Shaping a nanobody against a Vibrio DUF3316 protein

The target, a DUF3316 domain-containing protein from Vibrio: MKRLLNLKTLLTITAASLSSMAFAGGYQWTTDEKTIEGHVVSSKAAAYREGLNMIMYFENLDSRQLSRFLTSQTDEADRSSVSIEDATVFVDEYLKRNGDIVYQPIMNVSYSYRSLISPDRQ

The starting nanobody: QVQLQESGGGLVQPGGSLRLSCAASGFIDSIRSMRWYRQAPGEEREFVAFISSNSGWTNYADSVKGRFTISRDNGKNTLYLQMNSLKPEDTAVYFCVAITSNNQESWGQGTQVTVSS

The two are predicted to dock like this:
């Protein structure tokens, strides 16, 4: 479980037009991406099976569980707003120095959430 | 601008089913994702369900998971919420919400769902 989610969550700040500052409730929507690596395995079939399990695991998370994995420890995020916009798995294939070919499922998660805009500007 | 109109609400007995619809018009190609929210009297609006326009990914609030299903039609103009095994706690005004690619919200006016014997 610990390997499914890395701690680094960065808010991607897109330069927004300030002329449209009339927003409901003082929230701003953000999209971001996170990469989740599965295990390095010696079978391509096993890598794809783990990739499917990763997708199914995230499909079964509710909104509260998603918030814990994707936006952990940020007070600005509305935890109920966290949603996966898309998640896909590809399998990296690479040759190791000893001649072994190995495989690793990599899941790219695109997600969205809303955050409270700075309270100093209310 | 995106305009949203909900329909399909009504009175239903506990254990019954309803299907809500939300028709989207205007700049619908700008919609990145859509959501259902609900609000019971005296309470704050509560997230219910989410669907991504492009990928079809969904997620649900814990209170409705397994009972409610969000979906969209092929033209992406209509959002649905299939509500099964309805409980008195599901009584609320249900709102359709669209989030555009420029991160703007659009809300419908809501449709009343009442679950009572």
């Amino acid at each position: 479980m610990k390997r499914l989610l890395n701690l680094k969550t960065l808010l991607t700040i897109t330069a927004a037009s300030l002329s449209s500052m009339a927003f409901a409730g003082g929230y701003q929507w953000t999209t971001d991406e996170k990469t989740i690596e599965g295990h390095v395995v010696s079978s391509k079939a096993a890598a794809y099976r783990e990739g499917l399990n990763m997708i199914m695991y995230f499909e079964n998370l509710d909104s509260r569980q998603l918030s814990r994995f994707l936006t952990s420890q940020t007070d600005e995020a509305d935890r109920s707003s966290v949603s996966i916009e898309d998640a896909t798995v590809f399998v990296d294939e690479y040759l190791k120095r000893n001649g072994d070919i190995v495989y690793q499922p990599i899941m790219n998660v695109s997600y969205s959430y809303r955050s409270l805009i700075s309270p100093d500007r209310q | 601008q995106v305009q949203l109109q909900e329909s399909g609400g009504g009175l239903v007995q506990p254990g019954g089913s309803l299907r809500l619809s939300c028709a989207a018009s205007g700049f619908i190609d700008s919609i990145r994702s859509m959501r259902w929210y609900r609000q019971a009297p005296g309470e704050e609006r509560e997230f219910v369900a989410f669907i991504s326009s492009n990928s079809g990914w969904t997620n649900y609030a814990d209170s409705v998971k397994g009972r409610f299903t969000i979906s969209r039609d092929n033209g992406k103009n209509t959002l649905y919420l299939q509500m099964n095994s309805l409980k008195p706690e599901d009584t609320a005004v249900y709102f359709c919400v669209a989030i555009t690619s420029n991160n703007q919200e659009s809300w419908g006016q809501g449709t009343q769902v009442t679950v009572s014997s």

At the starting site, the binder's CDR2 lies along the target strand from S83 to A87, with binder W57 also reaching the helix bearing target I55, F58 and E59. CDR1 meets target E85 and S112, while CDR3 rests on target W29. Numbering is sequential along each chain, with no antibody scheme.

All structures and binding changes here are computed, not measured. Each mutant is compared with the parent, the best design so far.

Q: How do S52V and S55T together affect predicted binding?

A: It falls sharply. In the parent, both CDR2 serines hydrogen-bond to the backbone of target E85; the mutant has no reliable pose. Branched side chains may crowd this close approach, though neither change is isolated.

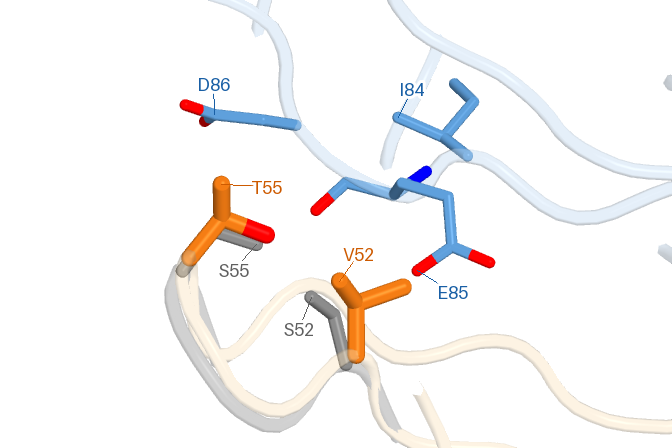
S52V and S55T on the parent's pose beside target I84, E85 and D86, with old side chains gray, new ones orange and target residues blue. The close-ups each come from a single predicted structure, whose polar contacts are dashed; the description keeps to bonds found in a majority of the models.

Q: Does F50L weaken or strengthen the modelled association?

A: It weakens it greatly. Binder F50 lies against target S83, I84 and E85, and with leucine no convincing complex emerges. A flat ring probably covers this strand better.

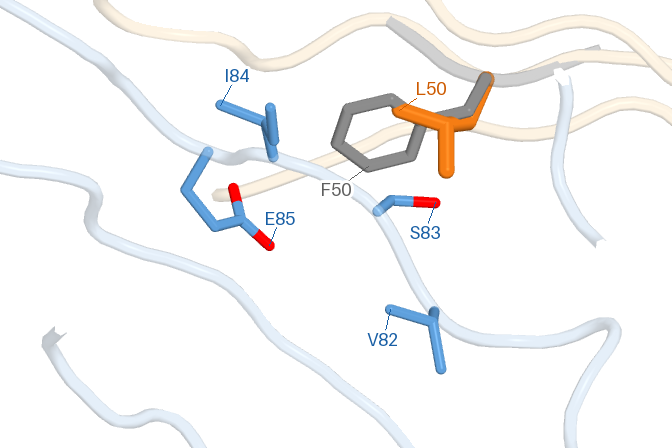
F50L on the parent's pose, beside target V82 to E85.

Q: Does F50T reduce the binder's predicted hold?

A: Yes, it does. Threonine touches only target S83, giving up I84 and E85, although binder R35 and N59 find new hydrogen bonds. Lost coverage may explain the decline, but not why threonine fares better than leucine.

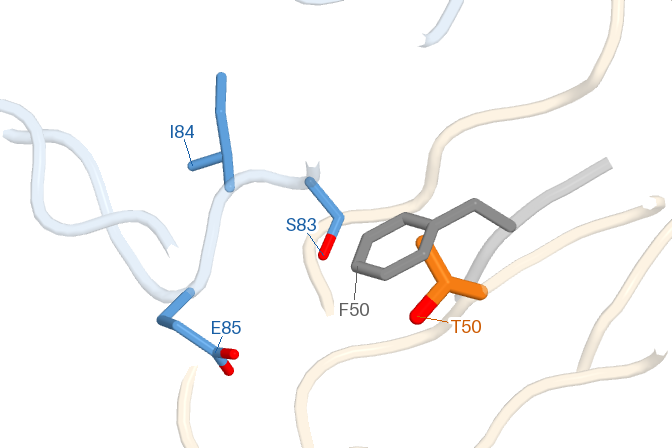
F50T beside target S83, I84 and E85.

Q: Is S55D a predicted gain or loss for binding?

A: Seemingly a loss. Position 55 gives up its contacts with target E85 and D86, and binder S52 loses its backbone bond to E85. These two acidic target residues plausibly repel an aspartate.

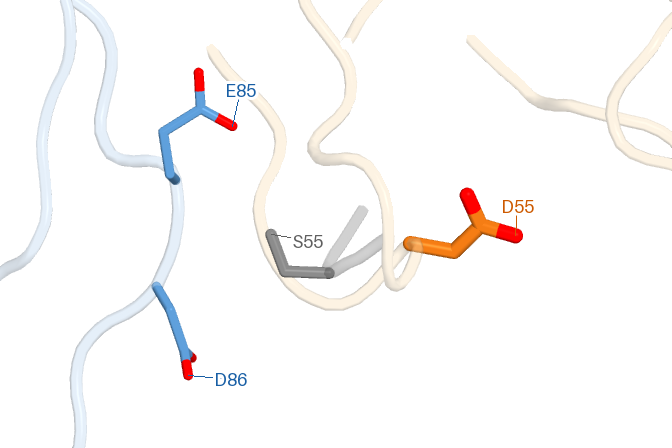
S55D beside target E85 and D86.

Q: What do S33E and E105D do to computed binding?

A: It improves, and this mutant becomes the parent. In CDR1, position 33 trades a hydrogen bond with target E85 for one with S112, despite now placing a like charge near E85. In CDR3, the shorter D105 keeps its bond and packing with target W29 but loses the salt bridge to R114. These contacts do not obviously explain the gain, and neither change can take sole credit.

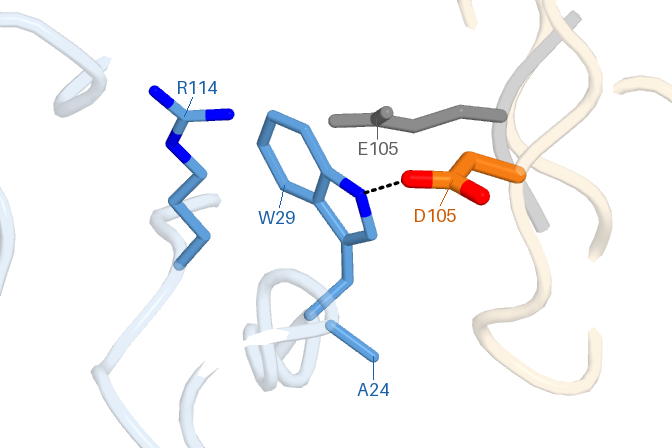
E105D with target A24, W29 and R114.

Q: Is the predicted association weaker or stronger with S52N?

A: Much weaker. Binder S52 sits against target E85 and bonds to its backbone, whereas the asparagine mutant finds no dependable pose. Asparagine can also hydrogen-bond, so its size is the likelier problem.

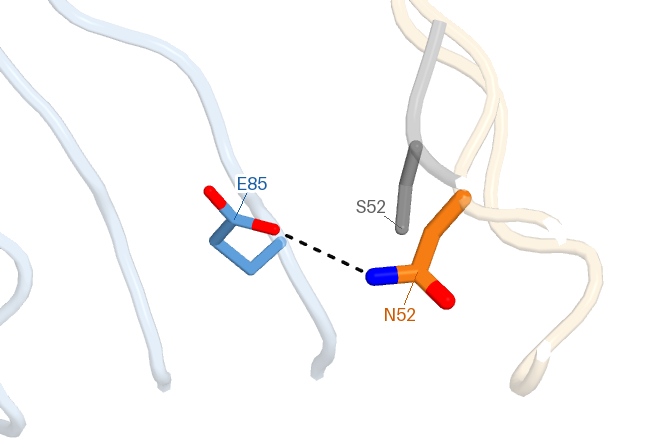
S52N beside target E85.

Q: Do E33P and S55I loosen the modelled grip?

A: Yes, severely. The changes remove side chains that bond to target S112 and the E85 backbone, and the model cannot place the binder with confidence. Proline could distort CDR1, or isoleucine could crowd the strand.

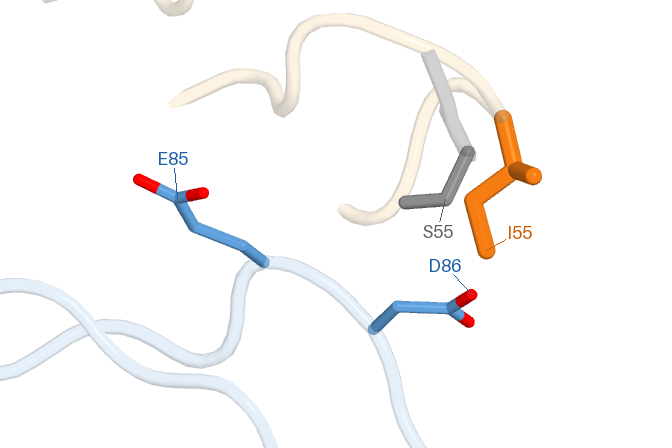
S55I on the parent's pose, beside target E85 and D86.

Q: Would S52H count as a gain or a loss in predicted binding?

A: A large loss, it seems. A ring replaces the small hydroxyl bonded to target E85, and no trustworthy pose remains. As with asparagine, there is probably too little room.

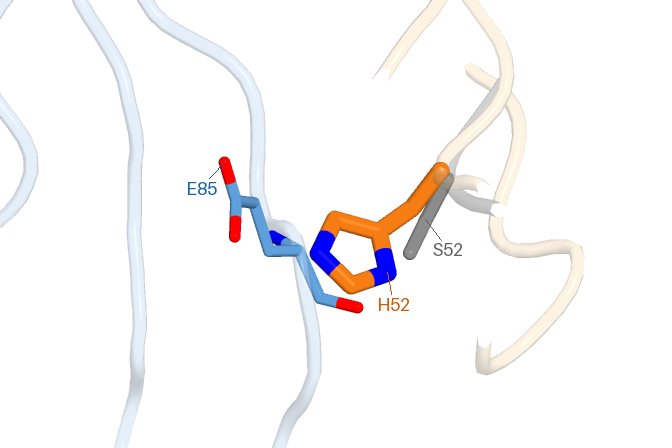
S52H on the parent's pose, beside target E85.

Q: How does predicted binding respond to E33S with S53T?

A: It hardly moves, and the parent stays. The restored S33 only grazes target E85, while binder R35 regains its bond to S112. Position 53 makes no lasting target contact either way. E33 thus looks dispensable, at least alongside T53.

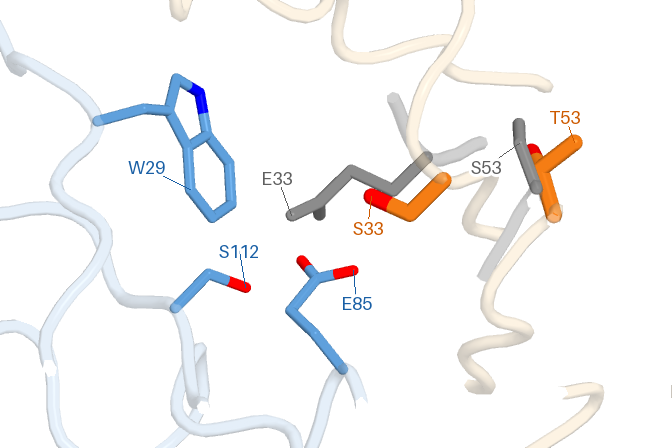
E33S and S53T with target W29, E85 and S112.

Q: Do F50Y and S55L weaken or strengthen the computed association?

A: They weaken it drastically. Both positions contact the target's S83 to D86 stretch in the parent, but the mutant has no credible pose. Tyrosine keeps a ring whereas leucine cannot make serine's hydrogen bond, so S55L is the likelier suspect.

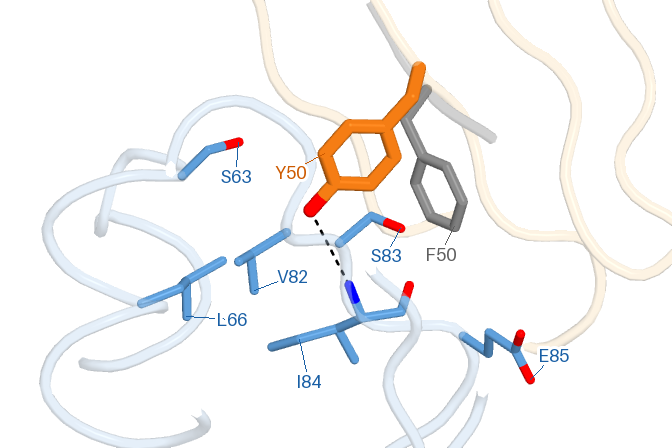
F50Y with target S63, L66 and V82 to E85.

Q: Does S53I reduce the predicted hold?

A: No, the hold becomes firmer, and this mutant is the new parent. Neither serine nor isoleucine at this CDR2 position steadily touches the target. Elsewhere, binder R32 exchanges packing on target E85 for a bond to S112, F47 and N59 settle against target S63, and N59 loses its bond to S63. The benefit is presumably indirect, perhaps through loop shape.

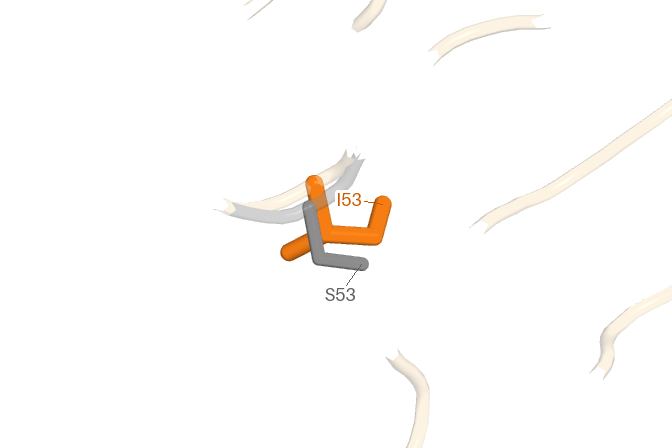
S53I, with no target residue near enough to draw.

Q: Are F50W and N103I a gain or a loss for modelled binding?

A: Apparently a heavy loss, with no reliable pose. Tryptophan may be too large where binder F50 meets target S83 to E85, and isoleucine cannot reproduce the side-chain bond expected from N103 to the target W29 backbone. Either could be responsible.

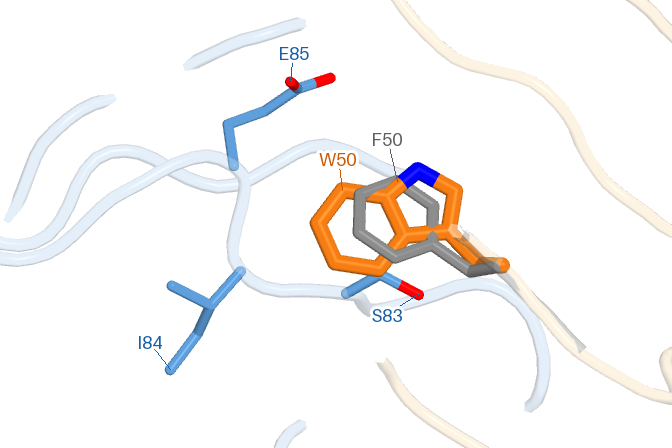
F50W on the parent's pose, beside target S83, I84 and E85.

Q: What happens to predicted binding with W57Y?

A: It drops steeply. Binder W57 spans target I55 and E59 on the helix and I84 to A87 on the strand; with tyrosine, the placement becomes uncertain. A single ring is probably too small to bridge both surfaces.

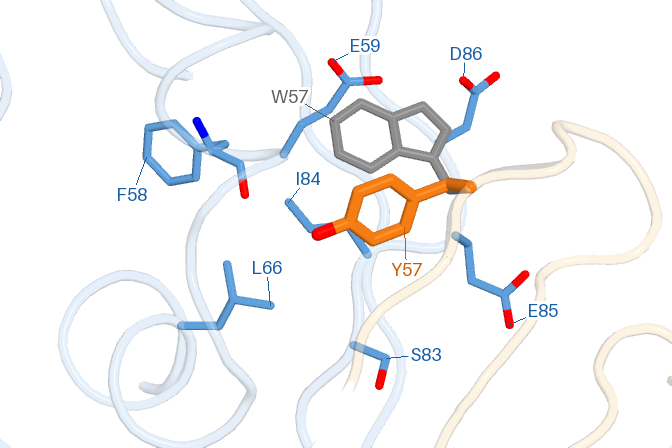
W57Y on the parent's pose, with target F58, E59, L66 and S83 to D86.

Q: Do F50Y and S52A strengthen or weaken the predicted association?

A: They do neither, so the parent is kept. Y50 packs against target S83 and I84 and adds a bond to the I84 backbone. A52 still touches target E85 but forfeits serine's hydrogen bonds, and binder R32 loses its salt bridge to E85. Gains may offset losses, and smallness at 52 seems to matter more than the hydroxyl.

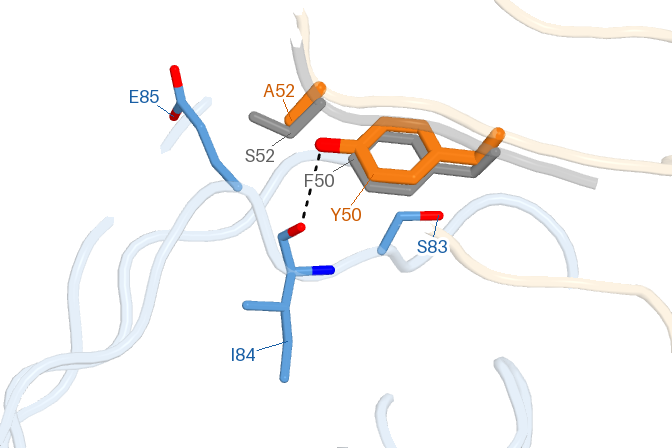
F50Y and S52A beside target S83, I84 and E85.

Q: Does F50E lessen the computed hold?

A: Yes, greatly. The ring covering target S83 to E85 is gone, and no convincing pose survives. Glutamate likely both covers the strand poorly and repels target E85.

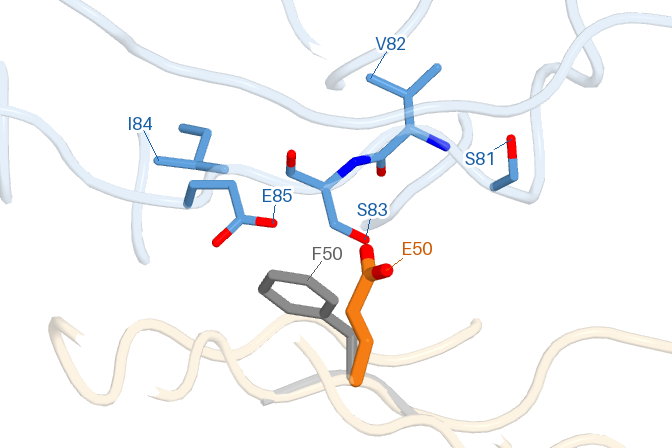
F50E on the parent's pose, beside target S81 to E85.

Q: Does predicted binding gain or lose from R32Y with N59D?

A: It seems to lose badly, with no dependable pose. Binder R32 pairs with target E85 and bonds to S112, while N59 bonds to target S83 and the V82 backbone. Tyrosine removes the positive charge and aspartate the hydrogen-bond donor, so either could be at fault.

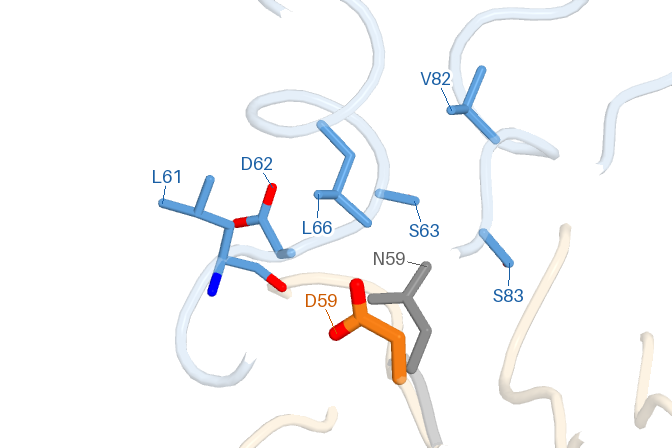
N59D on the parent's pose, with target L61, D62, S63, L66, V82 and S83.

Q: How is modelled binding affected by N103F and D105E?

A: It goes far down. Both CDR3 residues leave target W29 as the binder adopts a different pose, with F103 against target Y94 and K96 and E105 salt-bridged to K96. Since E105 suited the starting pose, N103F is the more probable cause.

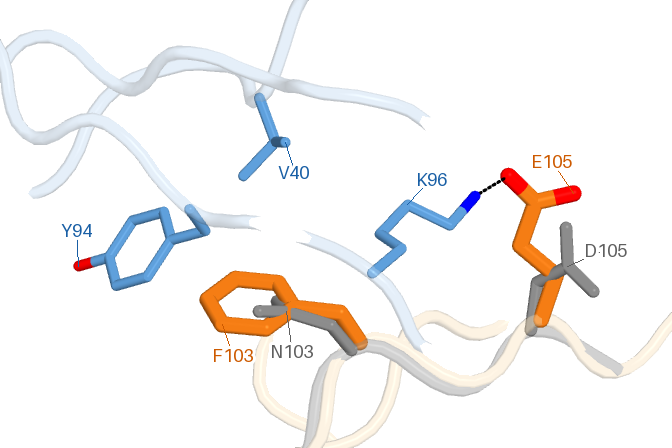
N103F and D105E near target V40, Y94 and K96, with the parent laid onto the new pose.

Q: Does D105P make the predicted association weaker or stronger?

A: Far weaker. Binder D105 touches and hydrogen-bonds to target W29, while the proline mutant cannot be placed confidently. Proline lacks the carboxylate and may also bend the end of CDR3.

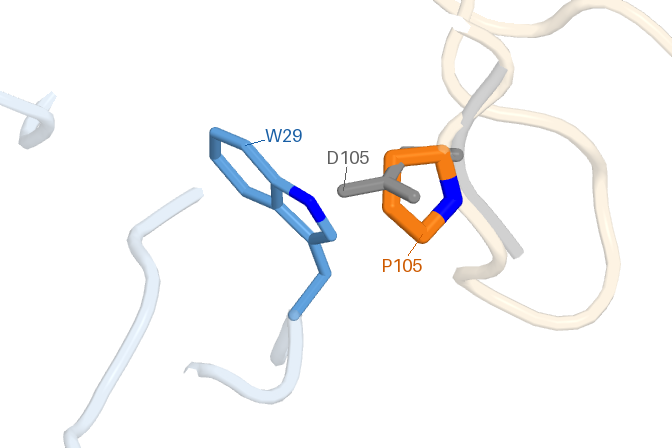
D105P on the parent's pose, beside target W29.

Q: Does S52Y slacken the expected hold?

A: Yes, by a wide margin. Serine's close bonds to target E85 give way to a bulky ring, and no credible pose is found. This again suggests a cramped position.

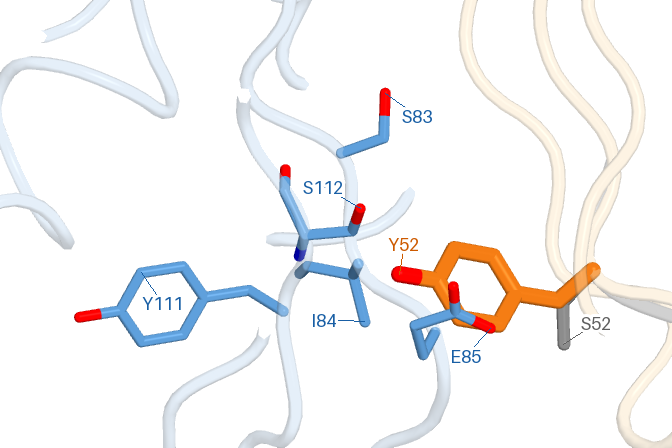
S52Y on the parent's pose, with target S83 to E85, Y111 and S112.

The best design carries S33E, S53I and E105D. It has a confidently modelled interface and is predicted to bind far better than the start.

Its sequence: QVQLQESGGGLVQPGGSLRLSCAASGFIDSIREMRWYRQAPGEEREFVAFISINSGWTNYADSVKGRFTISRDNGKNTLYLQMNSLKPEDTAVYFCVAITSNNQDSWGQGTQVTVSS

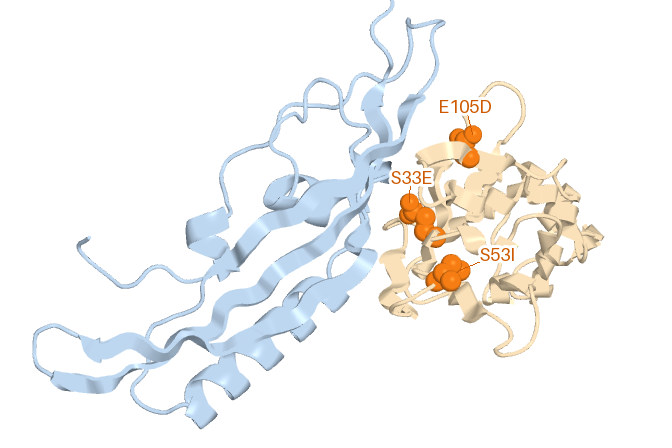
The final complex, with the target pale blue, the binder pale orange and side chains that differ from the start as orange spheres.

Along the target's S83 to A87 strand, the predictions favor phenylalanine at binder position 50, serines at 52 and 55, and tryptophan at 57 to reach the neighboring helix. Tyrosine at 50 with alanine at 52 is tolerated. Isoleucine is favored at 53, although it makes no steady target contact.

At target W29, they favor polar partners, binder N103 and D105, with R35 and I99 packed alongside; D105 arrives with E33, so its own benefit is uncertain. Binder R32 and N59 supply a salt bridge and hydrogen bonds that look worth keeping, though they are only changed together.

The predictions argue against nonaromatic residues at 50, anything larger than serine at 52 or 55, a smaller ring at 57, proline at 105, and acidic side chains at 50 or 55, close to target E85 and D86.